# Designing a minibinder for glycinamide ribonucleotide synthetase

The target was glycinamide ribonucleotide synthetase from Pseudomonadota.

Target sequence: MTARPLGVVVAAGGYPGNYNTGDEIFGLPQQEAADGKVFHAGTKLADDQRVVTNGGRVLCVTALGETVAQAQQRAYQLLTDIRWDGSFSRNDIGWRAIEREKANG

Starting binder: DDDDDFFTVELVGGELIIRSGNVSLRPVSRAVRRLLAGRRNVFFEEEDDNYFLVFLENRLYAIEQDGDRVTVERFR

Here is the predicted structure of the unmutated complex.
């Protein structure tokens, strides 16, 4: 089985400059899916069990698909639910790989 | 000058291992891409000259310029 991964970093607003920590993260999936996973970098568990930001690069939303285009769609679908004040991500991850798949395919 | 602009990039037990002296990120990133060439569960993303992501199997690594050195950290 061949799978193509894609990951989209979600960063704290202002990174790599000044950014806040301690912002509550909403929308994290309750259960890891076979075709999608949210990796944690700059996060921590607060005393009340909320997941909060704790760095500039906060999460990487990853997905798998048979093509990069499918993986991209899945990753951005998962990303749509994830948010905190000032969160941002690139909207063009995988674009060049998708173009290469079209050219080769 | 006794310190060296050297680095090594290896897979050891499936883990991506990088050792670095004084080196910039770009030659390291090229070596990682070469080491992992032809693998199917690999994704690369470079956000800037200081930061490079590698997805390998079900593991995600950040490879960063840290002063004069390059470091690797695995996401949780």
């Amino acid at each position: 089985m061949t799978a193509r991964p894609l990951g989209v970093v979600v960063a704290a607003g202002g990174y790599p400059g000044n950014y806040n920590t301690g912002d509550e993260i909403f929308g994290l999936p309750q259960q890891e899916a076979a075709d999608g996973k949210v990796f944690h970098a700059g996060t921590k568990l607060a005393d009340d069990q909320r997941v909060v930001t704790n760095g500039g690069r906060v999460l990487c939303v990853t997905a798998l698909g048979e093509t990069v285009a499918q993986a991209q769609q899945r990753a951005y679908q998962l990303l749509t639910d994830i948010r905190w004040d000032g969160s941002f991500s690139r909207n063009d991850i995988g674009w060049r790989a998708i173009e290469r798949e079209k050219a080769n395919g | 000058d006794d310190d060296d602009d050297f680095f090594t990039v290896e897979l050891v037990g499936g883990e991506l291992i990088i050792r670095s002296g004084n080196v910039s990120l770009r030659p390291v990133s090229r070596a990682v891409r070469r080491l992992l060439a032809g693998r199917r569960n690999v994704f690369f993303e470079e956000e800037d000259d200081n930061y490079f992501l590698v997805f390998l199997e079900n593991r995600l690594y950040a490879i960063e310029q840290d002063g004069d050195r390059v470091t690797v950290e695995r996401f949780r």

Nothing here was measured at the bench; every structure and every effect on binding was a model's prediction.

## Trial 1: N41W

We began in a binder loop, where Asn41 grazed the target's Ala3 and Pro5. N41W left the binder's predicted hold looser than that of the baseline, meaning the best design so far. The variant could not be placed reliably, so crowding by the bulky tryptophan was only a guess.

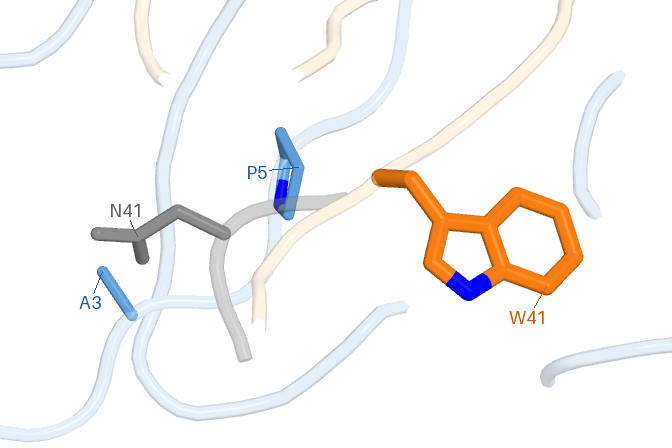
N41W near Ala3 and Pro5, with the old side chain gray, the new one orange and target residues blue. Dashes in these pictures mark polar contacts in a single prediction; the text follows the consensus of the predictions, so the two can differ.

## Trial 2: F55Q+E64R+F75L

The binder's Phe55 rested against target Pro5, Phe39 and Thr62, its Glu64 paired with target Arg57, and its Phe75 covered target Phe39, His40, Ala41 and Cys60. The computed verdict on F55Q+E64R+F75L was that it destabilized binding. No dependable complex emerged. Losing the rings or reversing the charge could each have hurt.

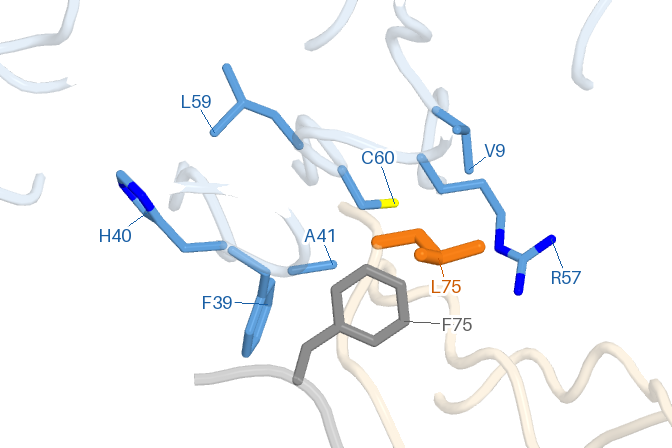
F75L among target Phe39, His40, Ala41 and Cys60.

## Trial 3: E46Q+N58L+R76Y

In the binder's loops, Glu46 brushed target Arg90, and Asn58 brushed target Lys37 and Phe39. Its terminal Arg76 hydrogen-bonded to target His40, Ala41 and Thr43. Now, when it came to E46Q+N58L+R76Y, predicted binding got worse. The placement was uncertain, although Arg76 seemed to have the most to lose.

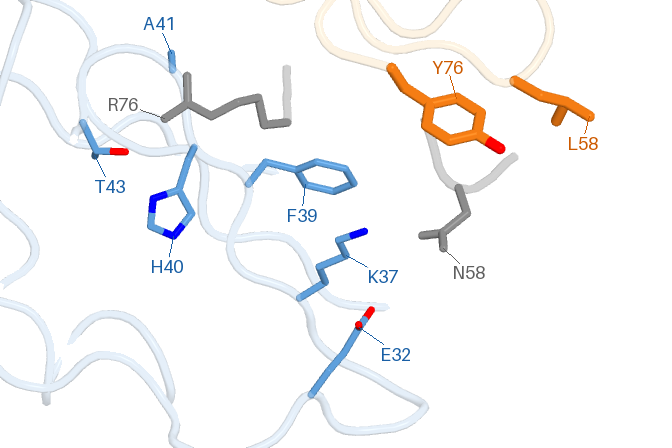
R76Y and N58L with target Lys37, Phe39, His40, Ala41 and Thr43.

## Trial 4: F55N

Here binder Phe55, on the fourth strand against target Pro5, Phe39 and Thr62, changed alone. The model flagged F55N as probably looser than the baseline. It found no convincing arrangement; presumably a small polar amide could not replace a ring on that largely nonpolar patch.

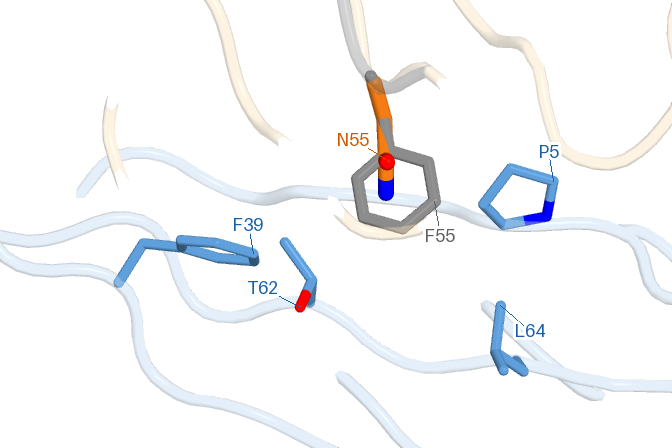
F55N beside target Pro5, Phe39 and Thr62.

## Trial 5: R40T

Binder Arg40 leaned from a loop onto target Thr2. With R40T, predicted binding came out about equal to the baseline, which remained the starting design. Threonine made no lasting contact, suggesting that this touch mattered little.

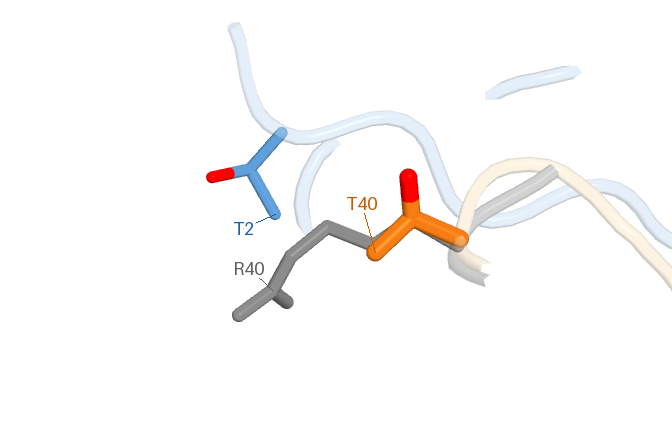
R40T near target Thr2.

## Trial 6: N41V+E47W+Y51D

Binder Asn41 skimmed target Ala3 and Pro5, binder Glu47 touched target Val9, and binder Tyr51 lay against target Arg57, hydrogen-bonding to it. Put simply, N41V+E47W+Y51D was predicted to make the binder stick much as before, and it was not kept.

The binder shifted. Its Trp47 spread across target Val9, Ala11, Tyr15, Phe88 and Arg90, while its Val41 and Asp51 had no steady partners. Gains and losses may have cancelled.

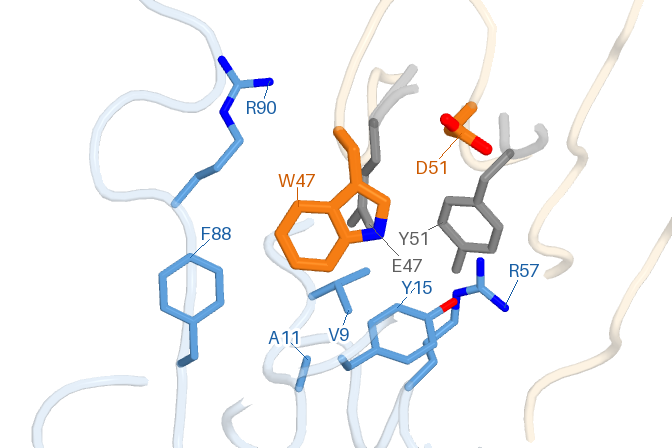
E47W and Y51D with target Val9, Tyr15, Arg57, Phe88 and Arg90.

## Trial 7: E45L+E47R+E64D

Next came the binder's glutamates: Glu45 formed a salt bridge with target Arg90 and touched Ile93, Glu47 met target Val9, and Glu64 paired with target Arg57. E45L+E47R+E64D loosened the modelled hold relative to the baseline. No clear structure resulted, but removing or shortening acids near the target's arginines plausibly cost attraction.

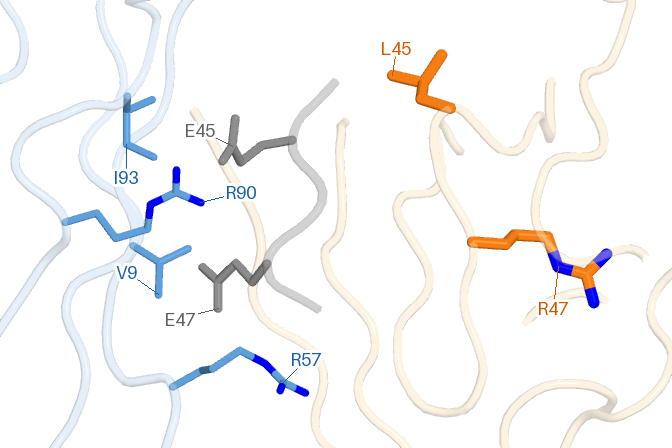
E45L and E47R with target Val9, Arg57, Arg90 and Ile93.

## Trial 8: N41Y+F43V+E45Q

Binder Asn41 sat lightly by target Ala3 and Pro5. Along the binder's third strand, Phe43 covered target Pro5 and Leu6, and Glu45 engaged target Arg90 and Ile93. The model judged N41Y+F43V+E45Q destabilizing for binding. With no trustworthy complex, contacts could not tell us which mutation was responsible.

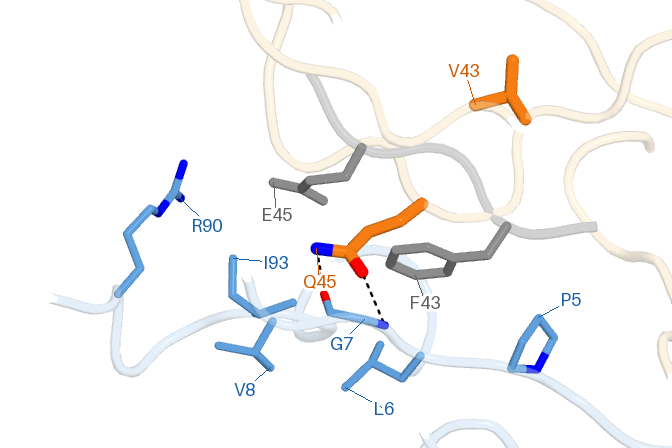
E45Q and F43V with target Pro5, Leu6, Gly7, Arg90 and Ile93.

## Trial 9: E45Q

This time binder Glu45, salt-bridged to target Arg90 and resting on Ile93, changed by itself. When it came to E45Q, predicted binding got better, and this became the baseline.

Glutamine lay against target Gly7 and hydrogen-bonded to its backbone. The binder moved, bringing its Leu53 onto target Cys60 and its Phe55 off target Phe39 and onto Leu6. An amide can donate a hydrogen bond where a carboxylate cannot, which may have suited this stretch of backbone. In hindsight, the previous loss probably involved N41Y or F43V.

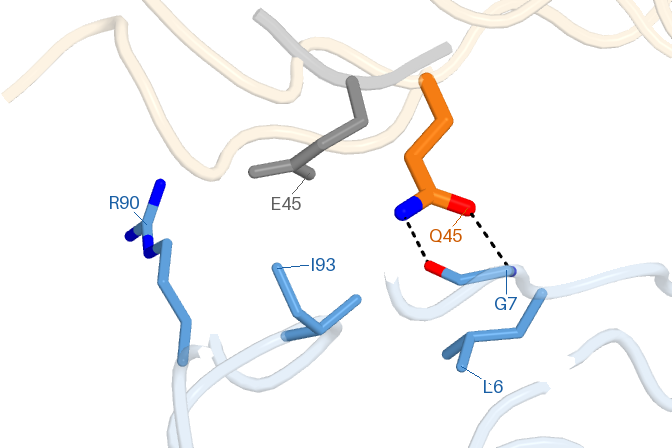
E45Q with target Leu6, Gly7, Arg90 and Ile93.

## Trial 10: E73Q

Glu73, on the binder's sixth strand, had no regular partner on the target. The prediction flagged E73Q as probably indistinguishable from the baseline, so it was set aside. Glutamine found no partner either, which likely explained the tie.

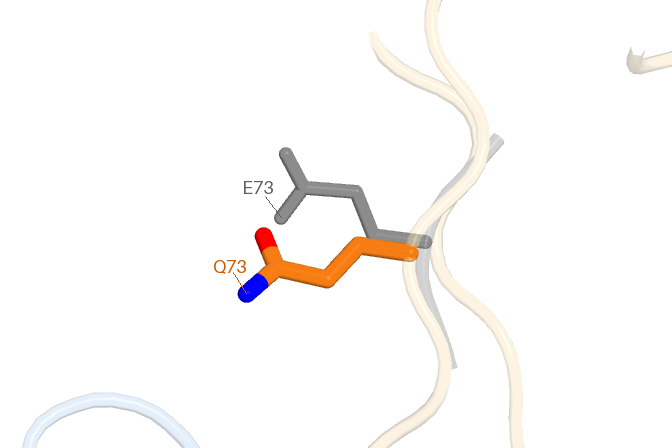
E73Q, with no target residue close enough to draw.

## Trial 11: E47D+V72A

Binder Glu47 touched target Val9 and now made a backbone hydrogen bond to target Arg90; binder Val72 had no persistent contact. With E47D+V72A, computed binding came out far weaker than for the baseline. There was no reliable placement to explain why, though trimming a strand valine might have unsettled the binder's own fold.

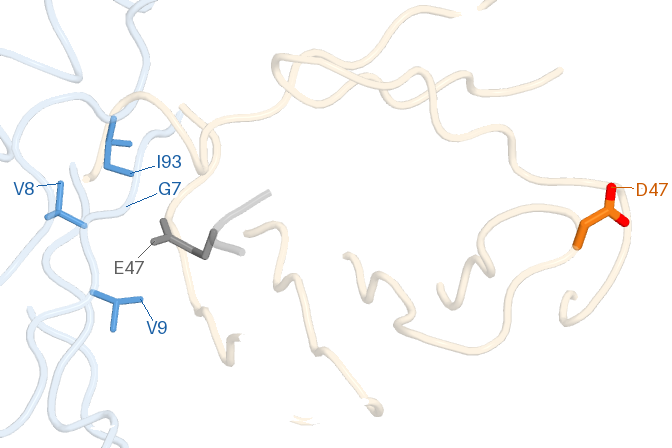
E47D near target Gly7, Val8, Val9 and Ile93.

## Trial 12: P27S+E47D+F75M

Binder Glu47 still met target Val9 and Arg90. Pro27, in the binder's helix, had no steady target contact, while binder Phe75 covered target Phe39, His40, Ala41 and Cys60. Put simply, P27S+E47D+F75M made the binder stick more tightly in the model, and all were carried forward.

The binder shifted again. Its Asp47 kept the bond to target Arg90, touched Ile93 and hydrogen-bonded to the backbone of Gly94, while binder Asp48 gained a salt bridge to that arginine. Flexible Met75 retained target Phe39, Ala41 and Cys60. A better-seated acidic loop may have helped, but no mutation could take sole credit. Evidently E47D was tolerable in this company, casting suspicion on V72A.

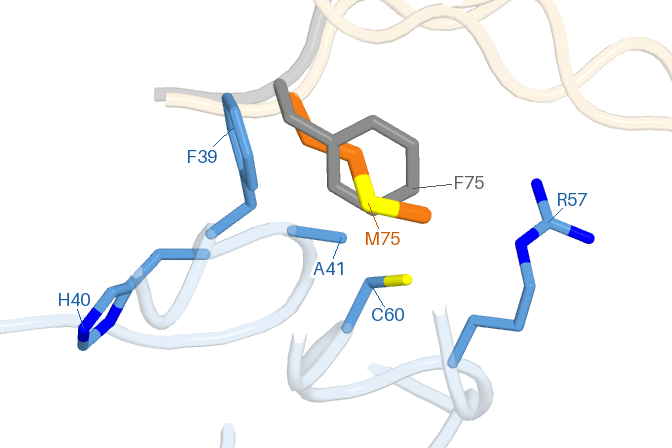
F75M among target Phe39, His40, Ala41 and Cys60.

## Trial 13: A62D+E73V

Ala62, on the binder's fifth strand, scarcely reached target Arg57. Binder Glu73 by now formed a salt bridge with that arginine and touched target Ala41. A62D+E73V left the predicted hold tighter, giving us a new baseline.

Asp62 took over the salt bridge, and Val73 only grazed Ala41. Binder Tyr51 regained target Arg57, and binder Met75 reached target His40. Position 62 may have offered the acid a better approach, although neither mutation was tested alone.

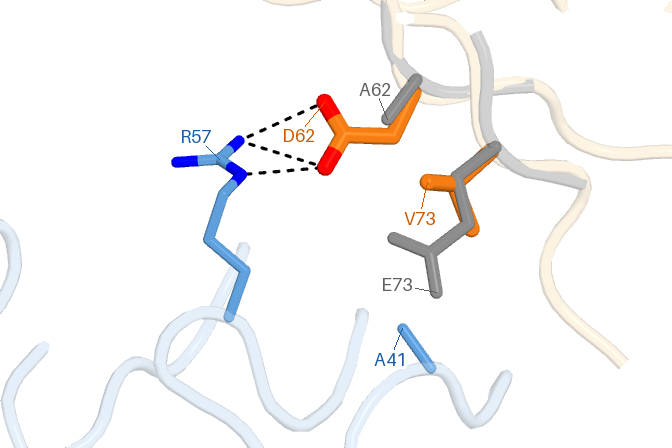
E73V and A62D with target Ala41 and Arg57.

## Trial 14: F55K+N58H+L60G

Binder Phe55 lay on target Pro5 and Thr62, binder Asn58 brushed target Phe39, and binder Leu60 pressed against target Phe39 and Cys60. The computed verdict on F55K+N58H+L60G was severe destabilization of binding. No credible complex appeared. Replacing nonpolar side chains with a charge and a glycine probably dismantled a hydrophobic patch.

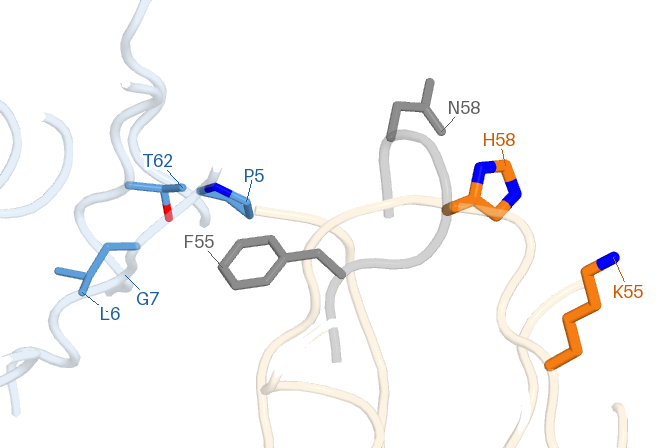
F55K and N58H with target Pro5, Leu6, Gly7 and Thr62.

## Trial 15: D62I+R76Q

Binder Asp62 paired with target Arg57, and binder Arg76 held target His40, Ala41 and Thr43. Now, for D62I+R76Q, modelled binding got worse. Ile62 merely skimmed target Val9 and Arg57, and Gln76 kept only the backbone-to-backbone bond with His40. Either loss could have outweighed binder Met75's new contact with target Leu59.

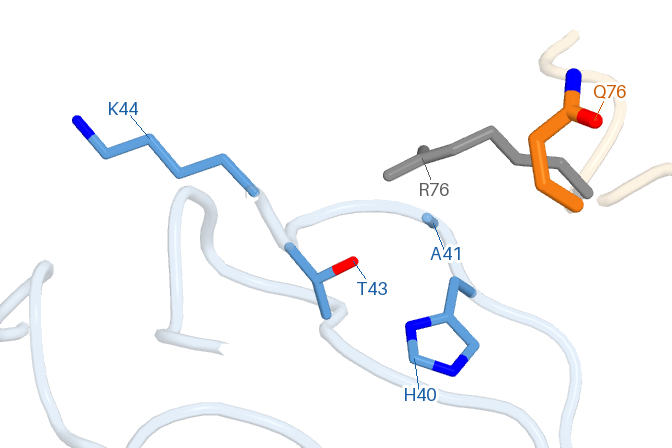
R76Q beside target His40, Ala41 and Thr43.

## Trial 16: F55Q+E64R

Binder Phe55 still covered target Pro5 and Thr62, while binder Glu64 hydrogen-bonded to target Tyr15 and bridged to Arg57. F55Q+E64R was flagged in the prediction as probably far looser than the baseline. Gln55 touched target Phe39 instead, and Arg64 put a positive charge beside target Arg57. Repulsion and lost ring packing were both plausible causes.

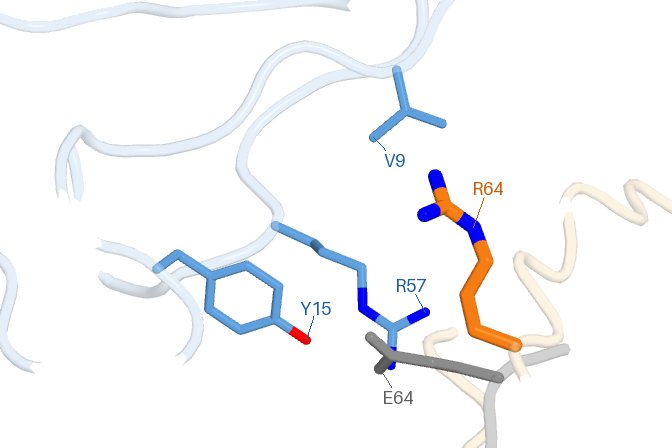
E64R with target Val9, Tyr15 and Arg57.

## Trial 17: Y51D

Tyr51, on the binder's fourth strand, nestled against target Val9 and Arg57. With Y51D, predicted binding came out far weaker than for the baseline. Asp51 gained a salt bridge to target Arg90, but the ring's packing vanished, and binder residues 45, 47 and 76 lost contacts too. The charge pair apparently could not compensate. In trial 6, the accompanying tryptophan may have masked such a cost.

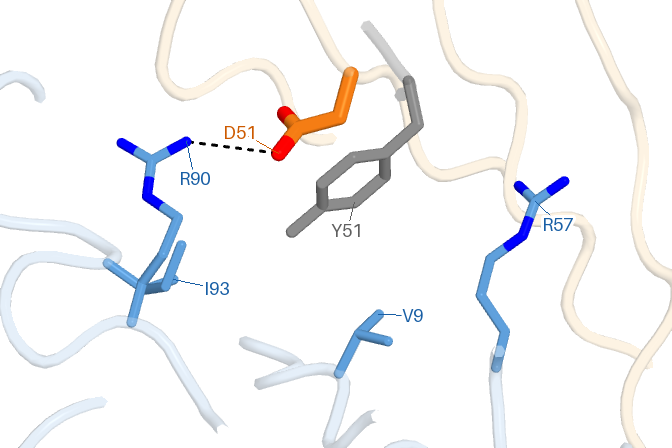
Y51D among target Val9, Arg57, Arg90 and Ile93.

## Trial 18: R76Y

Binder Arg76 lay along target His40 and hydrogen-bonded to it, to Ala41 and to Thr43. Put simply, R76Y was predicted to make the binder stick far less tightly. Tyrosine preserved only the backbone bond with His40, and binder Asp47 lost its bond to target Arg90. Like glutamine earlier, it seemed to lack arginine's combination of reach and hydrogen-bond donors.

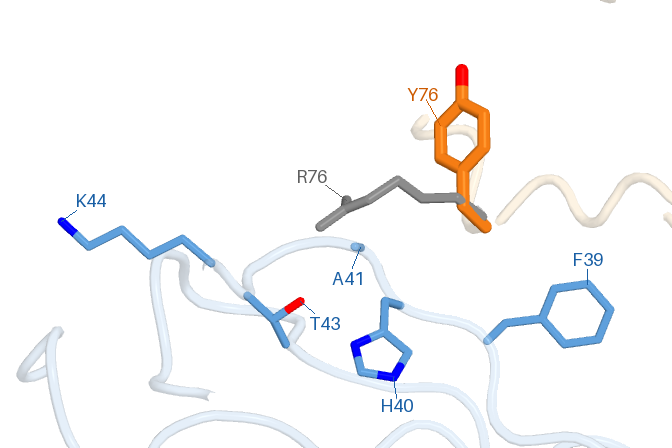
R76Y beside target Phe39, His40, Ala41 and Thr43.

## What the predictions favored

The best design came from trial 13. It carried P27S+E45Q+E47D+A62D+E73V+F75M and was predicted to bind far better than the start, with a confidently modelled interface.

Final binder: DDDDDFFTVELVGGELIIRSGNVSLRSVSRAVRRLLAGRRNVFFQEDDDNYFLVFLENRLYDIEQDGDRVTVVRMR

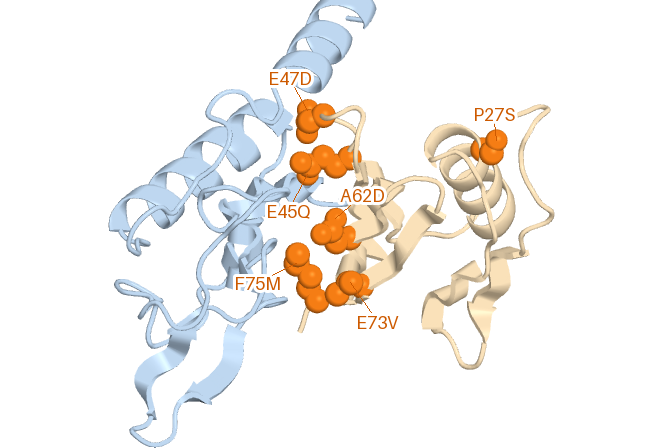
The final complex, with the target pale blue, the binder pale orange and side chains changed from the start as orange spheres.

So what did this target want? First, the predictions favored nonpolar cover: binder Phe43 and Phe55 around target Pro5, binder Leu60 and Met75 over target Phe39 and Cys60, and binder Tyr51 against target Val9 and Arg57.

Second, they favored well-placed acids, with binder Asp62 and Glu64 at target Arg57, and binder Asp47 and Asp48 by target Arg90. Third, they favored hydrogen bonds to the target's backbone, from a neutral Gln45 to target Gly7 and from Arg76 to target His40, Ala41 and Thr43.

The clearest things to avoid were small polar replacements for the binder's rings at 51 and 55, tyrosine at 76 and tryptophan at 41. Combined mutations also cautioned against a positive charge at 64 and glycine at 60. And a salt bridge alone was no guarantee: predicted binding improved when position 45 gave one up, and fell sharply when position 51 gained one.